# Designing a minibinder against the helical face of methyltransferase H

The chemical problem at this site is covering a greasy surface that has charges right beside it. Methionines and aromatic rings offer nonpolar area to bury, but a binder that covers them must also accommodate nearby glutamates and arginines, which are costly to shield from water.

The target is ribosomal RNA large subunit methyltransferase H from Clostridia: MVNVTLICVGKLKEKYLRDGCAEYIKRLQTFCKINVIEIDEVRLPDNPSAAQISACIENEGKRITAKLPSGAHLITMCIEGKPLDSVELSQTIHKVGVSGVSSFAFVIGGSYGLCEKVKEQSHLRLSMSKMTFPHQFARMMLLEQIYRAFHIINNGKYHK

The starting design is a 64-residue minibinder: SFIEFHRLFIAEIRSHIEALERKYGGPGNVHKMSPEDRRQYDALKAALRVFEEDLREDEAAAAQ

Computed backbone of the complex, before any changes:
């Protein structure tokens, strides 16, 4: 059974987003052992300075690094990352799994982005969309794509 | 079913879009939205498009 760890900065403030994420997590348990870790978002004032934003990102990055599972294949969500569709993501997960990796970690940064030091640790910088979403929608969208990828790996029918 | 889940989730997104539109007097008044409300509105519209496309694909696959 593959282990999947999703590390997210921030909490889901809306009930429908919490329920939506919970539904995908429930369905993912058919395919993998999934764990979601929430990192508290650093509170910043309105119109924060560049220095305040940089310190926020760095603080979040250290806390993310502390939670990374040992030996996991690390995938970071980055606007500048590789744009993979569900089939391509499934192929990536499958290839890495066949090579003997049984643990994957996905990381979504906070509202101001993801620490570069965390991105540098990743085996893959993944882009799910060219559009910028609030990070709360990003979690739901990533879970949906992970679900589709595992469904393809295990059933081969989800996209067709 | 997962299709039914997507339909309900999409309905929730539409409800939030409509609430913002009503707050400003209708969908013709998007230009009057505060910057914060406009960012939320644009994000909801983008999410709706993605999940509607996914639902259409799922429904087409189920019909075969």
């Amino acid at each position: 059974m593959v282990n999947v760890t999703l590390i997210c900065v921030g909490k889901l403030k809306e009930k429908y987003l919490r329920d939506g994420c919970a539904e995908y997590i429930k369905r993912l348990q058919t395919f993998c052992k999934i764990n979601v870790i929430e990192i508290d978002e650093v509170r910043l004032p309105d119109n924060p300075s560049a220095a305040q934003i940089s310190a926020c990102i760095e603080n979040e990055g250290k806390r993310i690094t502390a939670k990374l599972p040992s030996g996991a294949h690390l995938i970071t969500m980055c606007i500048e990352g590789k744009p993979l569709d569900s089939v391509e993501l499934s192929q990536t997960i499958h290839k890495v799994g066949v090579s003997g990796v049984s643990s994957f970690a996905f990381v979504i940064g906070g509202s101001y982005g993801l620490c570069e030091k965390v991105k540098e640790q990743s085996h893959l910088r993944l882009s799910m969309s060219k559009m910028t979403f609030p990070h709360q929608f990003a979690r739901m969208m990533l879970l949906e794509q992970i679900y589709r990828a595992f469904h393809i790996i295990n059933n081969g029918k989800y996209h067709k | 079913s997962f299709i039914e889940f997507h339909r309900l989730f999409i309905a929730e997104i539409r409800s939030h879009i409509e609430a913002l539109e009503r707050k400003y007097g209708g969908p013709g008044n998007v230009h009057k939205m505060s910057p914060e409300d406009r960012r939320q509105y644009d994000a909801l519209k983008a999410a709706l498009r993605v999940f509607e496309e996914d639902l259409r694909e799922d429904e087409a696959a189920a019909a075969q």

Every structure and binding outcome here is a computational prediction, not an experimental measurement.

Binder helix 1 lies along the target's Y16, G20, E23, Y24 and R27. Binder helix 2 runs from the target's M131–P134 loop across F137, M140 and M141 to E144 and R148. Each mutant is made from the best design so far, the incumbent, and compared with it. Edited residues always belong to the binder, and the partners they touch belong to the target.

## The central patch and the N-terminal end

F51R replaces a helix 2 phenylalanine that packs against the target's M140, M141 and E144. Per the model, it probably impairs recognition severely. No reliable pose emerges, so there are no new contacts to inspect. Arginine could in principle pair with E144, but losing the ring and pushing a charge against methionines likely costs much more.

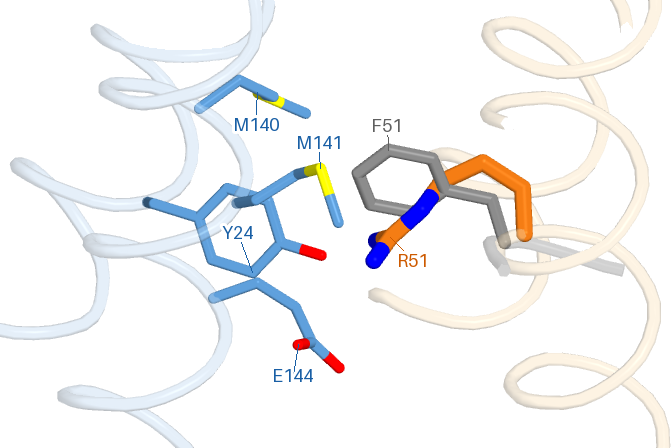
F51R overlaid on the earlier pose near target Y24, M140, M141 and E144, with the old side chain gray, the new one orange and target residues blue. In every panel, a dashed line is a polar contact in that particular model; the description keeps to bonds found in a majority of the models.

S1P changes the binder's first residue, a loop serine that only grazes R27. Relative to the incumbent, it makes the predicted interaction weaker. This mutant also lacks a trustworthy pose, and so faint an original contact does not explain why.

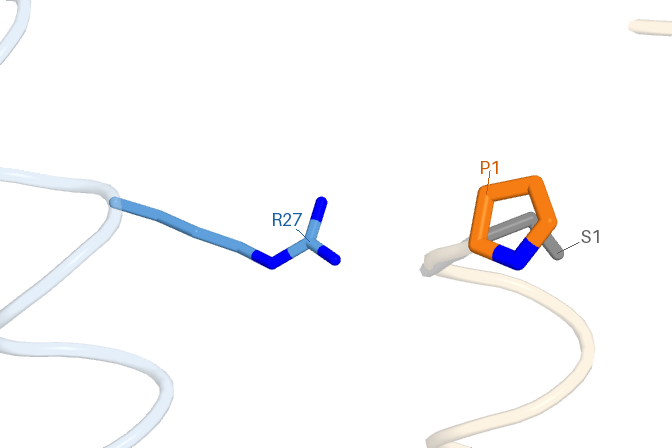
S1P overlaid on the earlier pose, beside target R27.

H6L removes a helix 1 histidine that hydrogen bonds to Y24. Predicted binding rises sharply, and this mutant becomes the incumbent. The leucine hardly reaches Y24, but the pose shifts. Binder F5 and L8 gain target Y16, and binder F9 gains F137, while binder F2, F5 and H16 lose Y147, E23 and Y16, respectively. The benefit may come from better seating of the whole binder. A hydrogen bond can be worth little when its partners must first shed water.

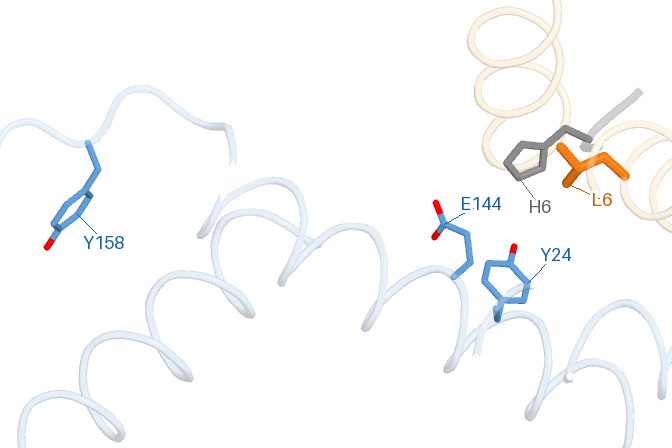
H6L with target Y24, E144 and Y158.

## Helix 2, from the loop to the charged pair

A46F enlarges an alanine that, in the shifted pose, has no steady partner. The variant should bind more tightly than the incumbent, according to the model, so it takes over, carrying H6L + A46F. The new ring packs on F133 and M141, plausibly filling nonpolar space that a methyl group cannot reach. The pose moves again, with binder F5 returning to E23 and binder H16 to target Y16.

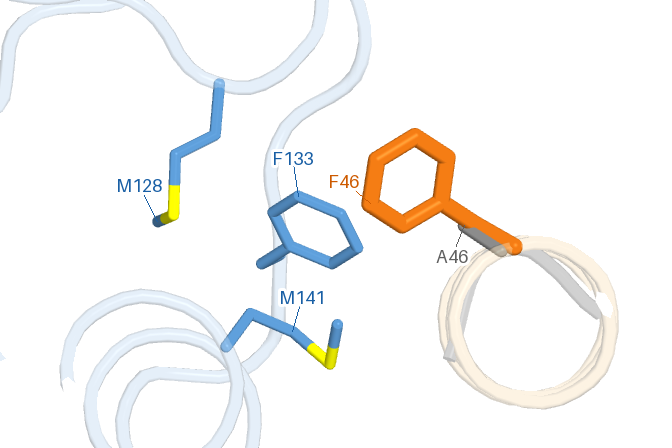
A46F with target M128, F133 and M141, the old binder overlaid on the new pose.

D54N neutralizes an aspartate that forms a salt bridge with R148 but sits close to the like-charged E144. The calculations indicate that it disfavors complex formation. Asparagine hydrogen bonds to both E144 and R148, which looks tidy, yet the salt bridge is gone and binder V50 loses E144. Attraction to R148 apparently outweighs repulsion from E144.

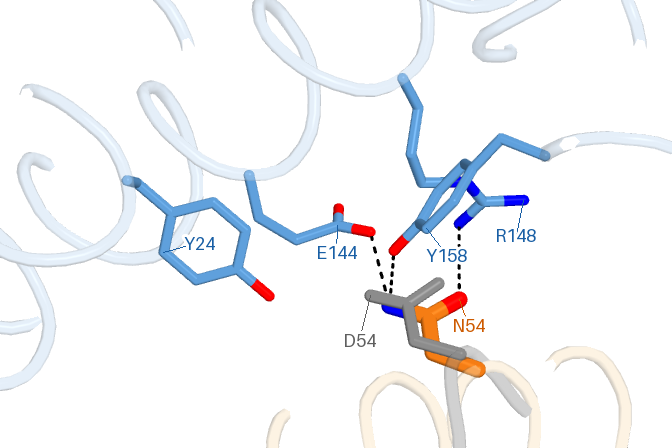
D54N with target Y24, E144, R148 and Y158.

D54Y puts an aromatic ring in place of that same R148-bound aspartate. Per the model, recognition probably suffers badly. Tyrosine packs on E144 and leaves R148 unpaired, while binder V50 and F51 both lose E144. The likely cost is the missing charge again, now compounded by bulk that disturbs the neighbors.

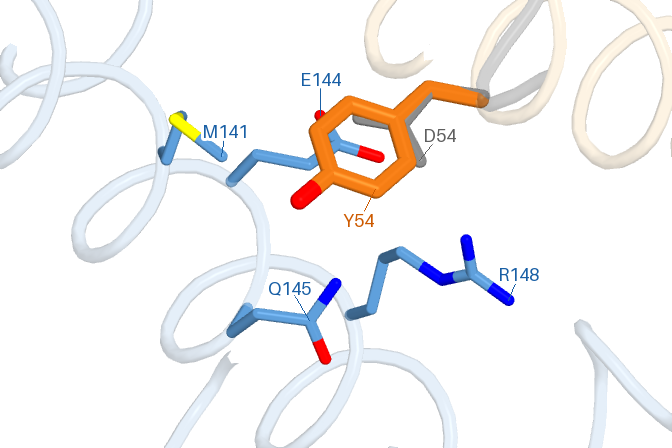
D54Y with target M141, E144, Q145 and R148, the old binder overlaid on the new pose.

## Both helices along the aromatic surface

F5Y + L44T + A47L alters a ring lying over G20, E23 and Y24, a leucine on F137, and an alanine just brushing M141. Together they make the modelled interaction weaker than the incumbent's. Y5 keeps only E23, and T44 makes little contact. L47 reaches F137, M140 and M141, but binder F51 loses M141, so the larger residue may be competing with its own neighbor. No single edit can be assigned the blame.

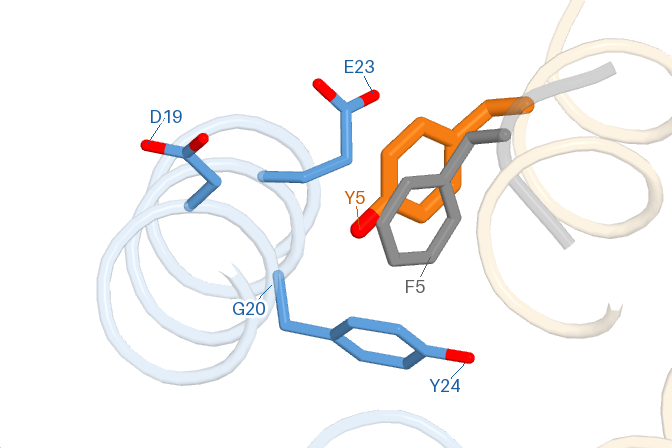
F5Y with target D19, G20, E23 and Y24.

F2Y adds a hydroxyl to the ring resting on E23, Y24 and R27. Predicted binding stays about level, and the incumbent stands. The tyrosine hydrogen bonds to Y24 and packs on Y24, R27 and Y147, while binder E57 forms a salt bridge with R148. This position seems to accept either ring, with the extra polar contacts perhaps just repaying the water they displace.

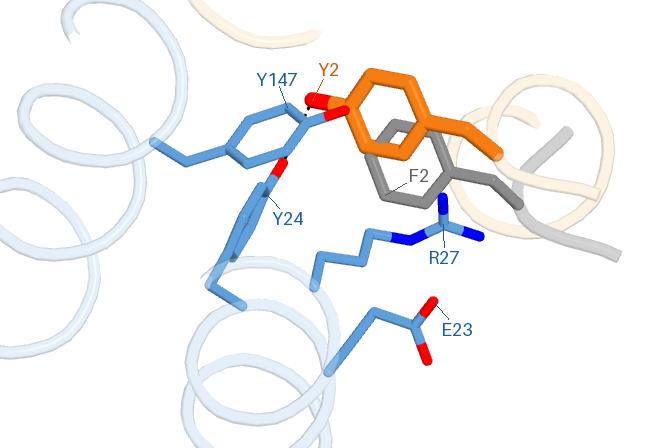
F2Y with target E23, Y24, R27 and Y147.

F2D + F46V + V50W changes that same ring, the phenylalanine on F133 and M141, and a valine on M141 and E144. This variant is expected to bind far less tightly than the incumbent. D2 pairs with R27 and hydrogen bonds to Y158, while V46 keeps only F133. W50 spreads over M128, F133, M141 and Q145 and hydrogen bonds to E144. However, the salt bridge from binder D54 to R148 disappears. The new contacts evidently fail to make up for the lost rings and that bridge, though the edits cannot be separated.

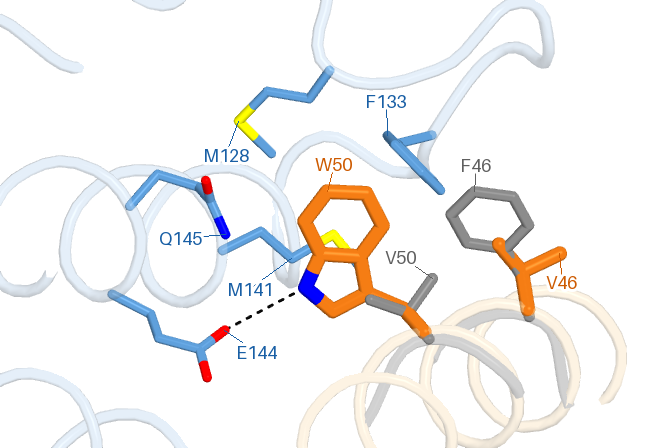
V50W and F46V with target M128, F133, M141, E144 and Q145, the old binder overlaid on the new pose.

F5K + R39Q + F46Y replaces the ring over G20, E23 and Y24, an arginine skimming T132 and P134, and the ring on F133 and M141. In the calculations, the combination disfavors complex formation. The pose shifts: K5 touches D19 instead, Q39 meets M131, and Y46 retains only M141. Loosened packing at positions 5 and 46 is a reasonable suspect, but neither is tested alone here.

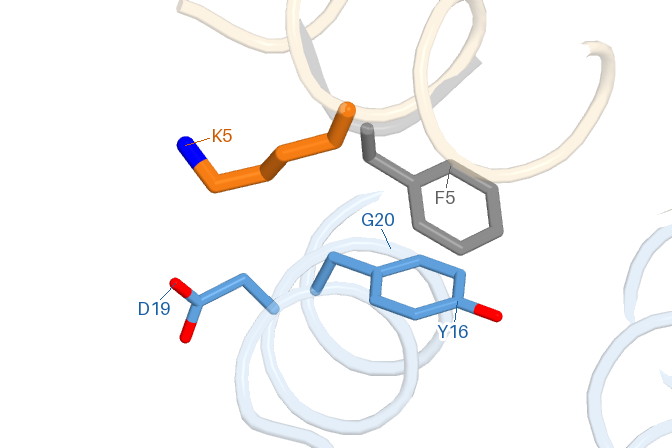
F5K with target Y16, D19 and G20, the old binder overlaid on the new pose.

A47Y puts a large ring where alanine scarcely meets M141. Per the model, it probably impairs recognition. The tyrosine packs on F133, M141 and Q145, but the binder moves, and its E12 and H16 both lose target Y16. Making room for bulk on helix 2 seems to unseat part of helix 1.

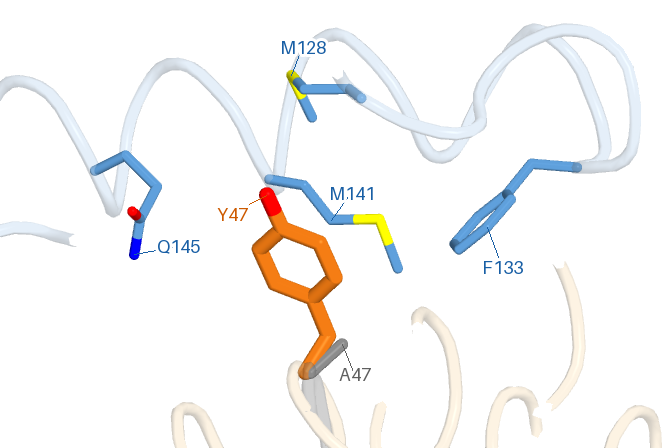
A47Y with target M128, F133, M141 and Q145, the old binder overlaid on the new pose.

## The loop edge and the neighboring helix faces

R39L swaps out the arginine that lightly touches T132 and P134. The predicted interaction is neither appreciably stronger nor weaker, so the incumbent keeps its arginine. Leucine does pack on both loop residues, but a contact at the rim probably buries too little surface to matter.

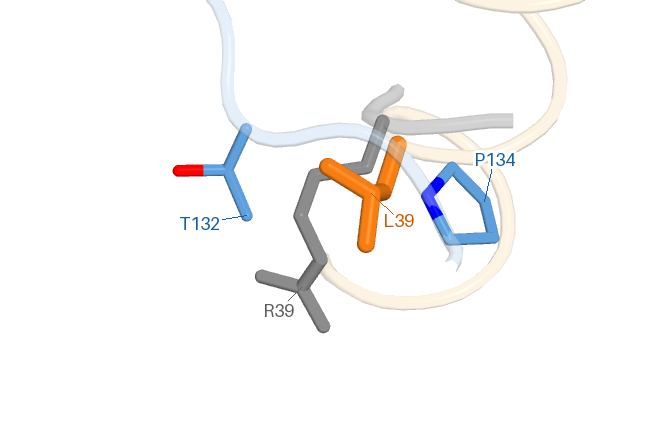
R39L with target T132 and P134.

A43W + D54R + Q64R changes an alanine against F133, P134 and F137, the aspartate paired with R148, and a terminal glutamine with no stable contact. Modelled binding drops steeply. W43 adds M131 to the alanine's partners, and R64 still has none. R54 forms a salt bridge with E144 but brings positive charge close to R148. That reversal fits the losses seen on removing the aspartate alone, although the tryptophan may also contribute.

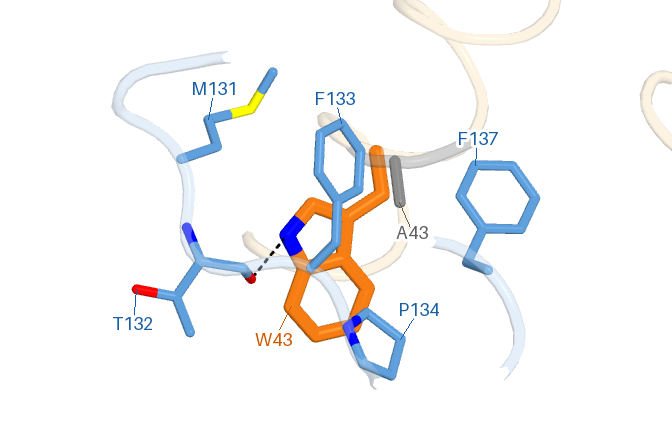
A43W with target M131, T132, F133, P134 and F137.

F2Q + E12W + F51I replaces the ring on E23, Y24 and R27, a glutamate on target Y16, and the central ring, now on Y24, M140, M141 and E144. The variant should bind much less tightly than the incumbent, by the model's estimate. No dependable pose is found. This echoes F51R and suggests that the central ring matters, but the accompanying edits prevent a verdict on isoleucine itself.

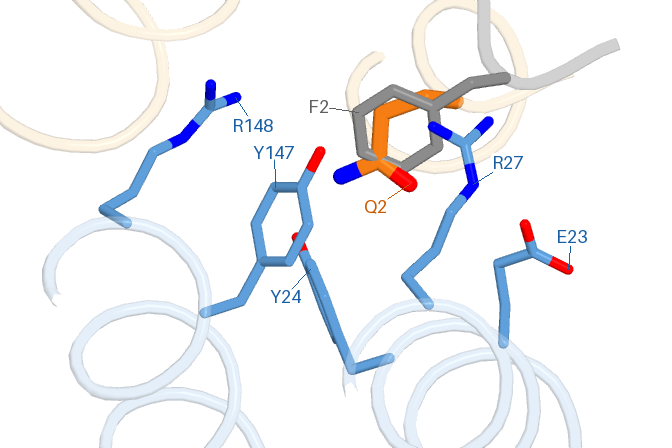
F2Q with target E23, Y24, R27, Y147 and R148.

F5H substitutes a smaller, polar ring for the phenylalanine over G20, E23 and Y24. The calculations indicate that it disfavors the complex. Histidine lands on target Y16 and D19 in a shifted pose, and binder E12 and H16 lose target Y16. Glycine has no side chain, so G20 likely leaves a shallow hollow that suits a flat, nonpolar ring. Consistent with this, the mutants carrying tyrosine or lysine here also lose G20.

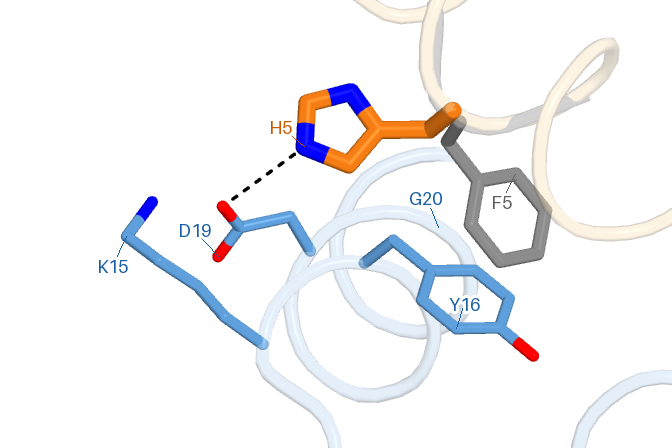
F5H with target K15, Y16, D19 and G20, the old binder overlaid on the new pose.

A47P replaces the alanine that brushes M141 in the middle of helix 2. Per the model, it probably does major harm to recognition. Proline packs on F137 and M141, while binder A43 loses F137. Proline cannot donate a backbone hydrogen bond and may distort the helix, on top of the crowding suggested by leucine and tyrosine at this position.

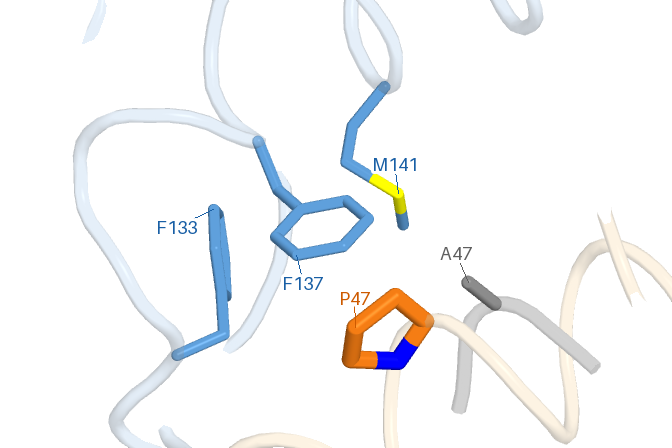
A47P with target F133, F137 and M141.

L44M + V50T + D54F alters the leucine on F137, the valine on M141 and E144, and the aspartate on R148. Relative to the incumbent, the computed interaction is far weaker. M44 keeps F137, T50 keeps only M141, and F54 packs on E144 while binder F51 loses it. Binder E57 picks up R148 without rescuing the design. The resemblance to D54Y points toward position 54, though it does not clear the other edits.

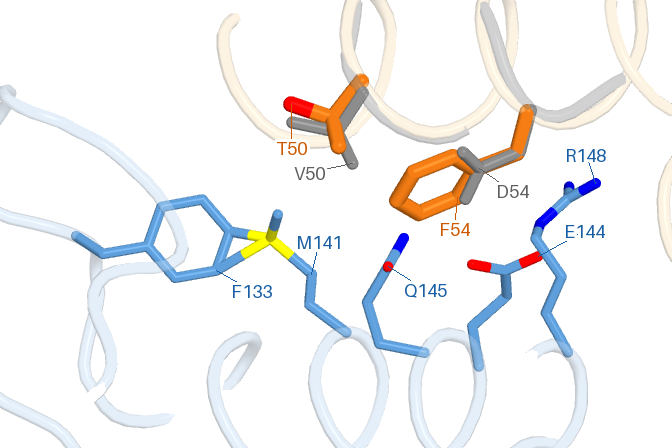
D54F and V50T with target F133, M141, E144, Q145 and R148, the old binder overlaid on the new pose.

H16M replaces the helix 1 histidine that packs on the target's Y16. Predicted binding falls a long way. Methionine goes to F137 instead and the pose shifts, with binder F5 leaving E23 and Y24 and binder A43 leaving F137. The histidine may help hold helix 1 in register, a job that a flexible, greasy chain does poorly.

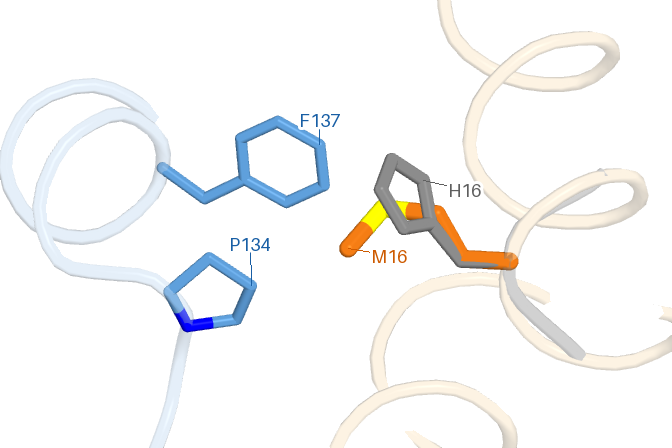
H16M with target P134 and F137, the old binder overlaid on the new pose.

L8H + Q40E + D58E changes a leucine and an aspartate that currently have no steady partners, plus a glutamine grazing P134. This variant should bind more tightly than the incumbent, according to the model, and it replaces it. H8 and E58 make no stable contact, and E40 only skims P134 and F137. Binder E57 gains a salt bridge with R148, which may help, but that bridge also appears in mutants that do not improve. The contacts leave this gain largely unexplained, and no single edit earns the credit.

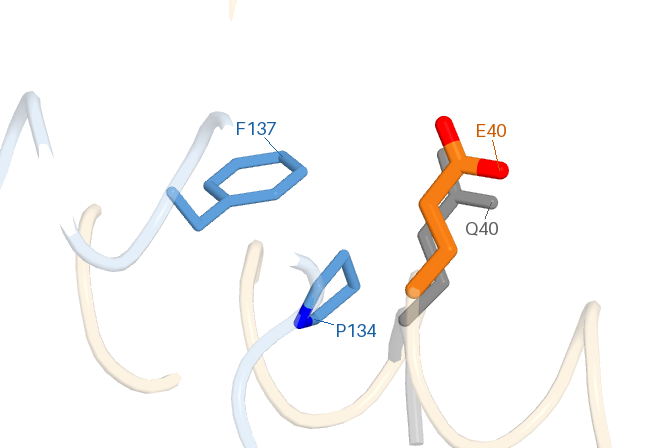
Q40E with target P134 and F137.

## What this target wants

The best design overall carries H6L + L8H + Q40E + A46F + D58E. It has a confidently modelled interface and is predicted to bind far better than the start.

Its sequence is: SFIEFLRHFIAEIRSHIEALERKYGGPGNVHKMSPEDRREYDALKFALRVFEEDLREEEAAAAQ

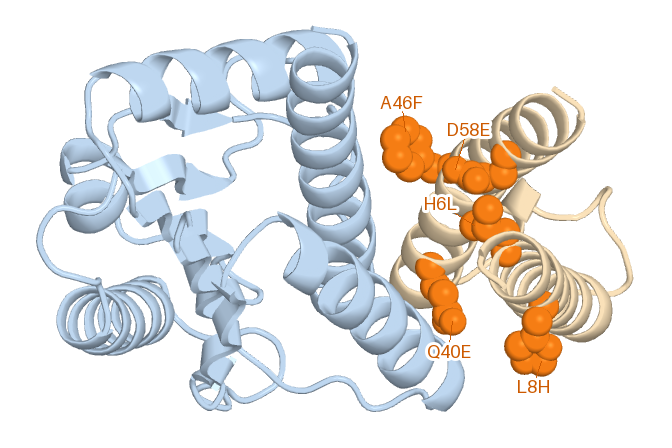
The whole final complex, with the target pale blue, the binder pale orange and side chains that differ from the start as orange spheres.

The predictions favor aromatic packing along both binder helices. On helix 2, that means F51 over the target's Y24, M140, M141 and E144, and F46 against M131, F133 and M141. On helix 1, it means F5 over G20, E23 and Y24, and either phenylalanine or tyrosine at position 2 against Y24, R27 and Y147. Binder F9 also packs on Y16, G20 and M140, though it is never edited. Leucine is favored over histidine at position 6, whereas position 16 favors histidine, on target Y16, over methionine.

At the charged end, the predictions favor an aspartate at binder position 54 to pair with target R148, despite the nearby E144, and binder E57 joins it in the best design. Position 47 does best as alanine, while position 39 at the rim accepts arginine or leucine.

The predictions argue against placing charge in the methionine patch, polar replacements for F5, bulk or proline at position 47, and neutral or positive residues at position 54. Extra contacts at an edited residue often accompany weaker predicted binding, so judge each edit by what the rest of the interface keeps.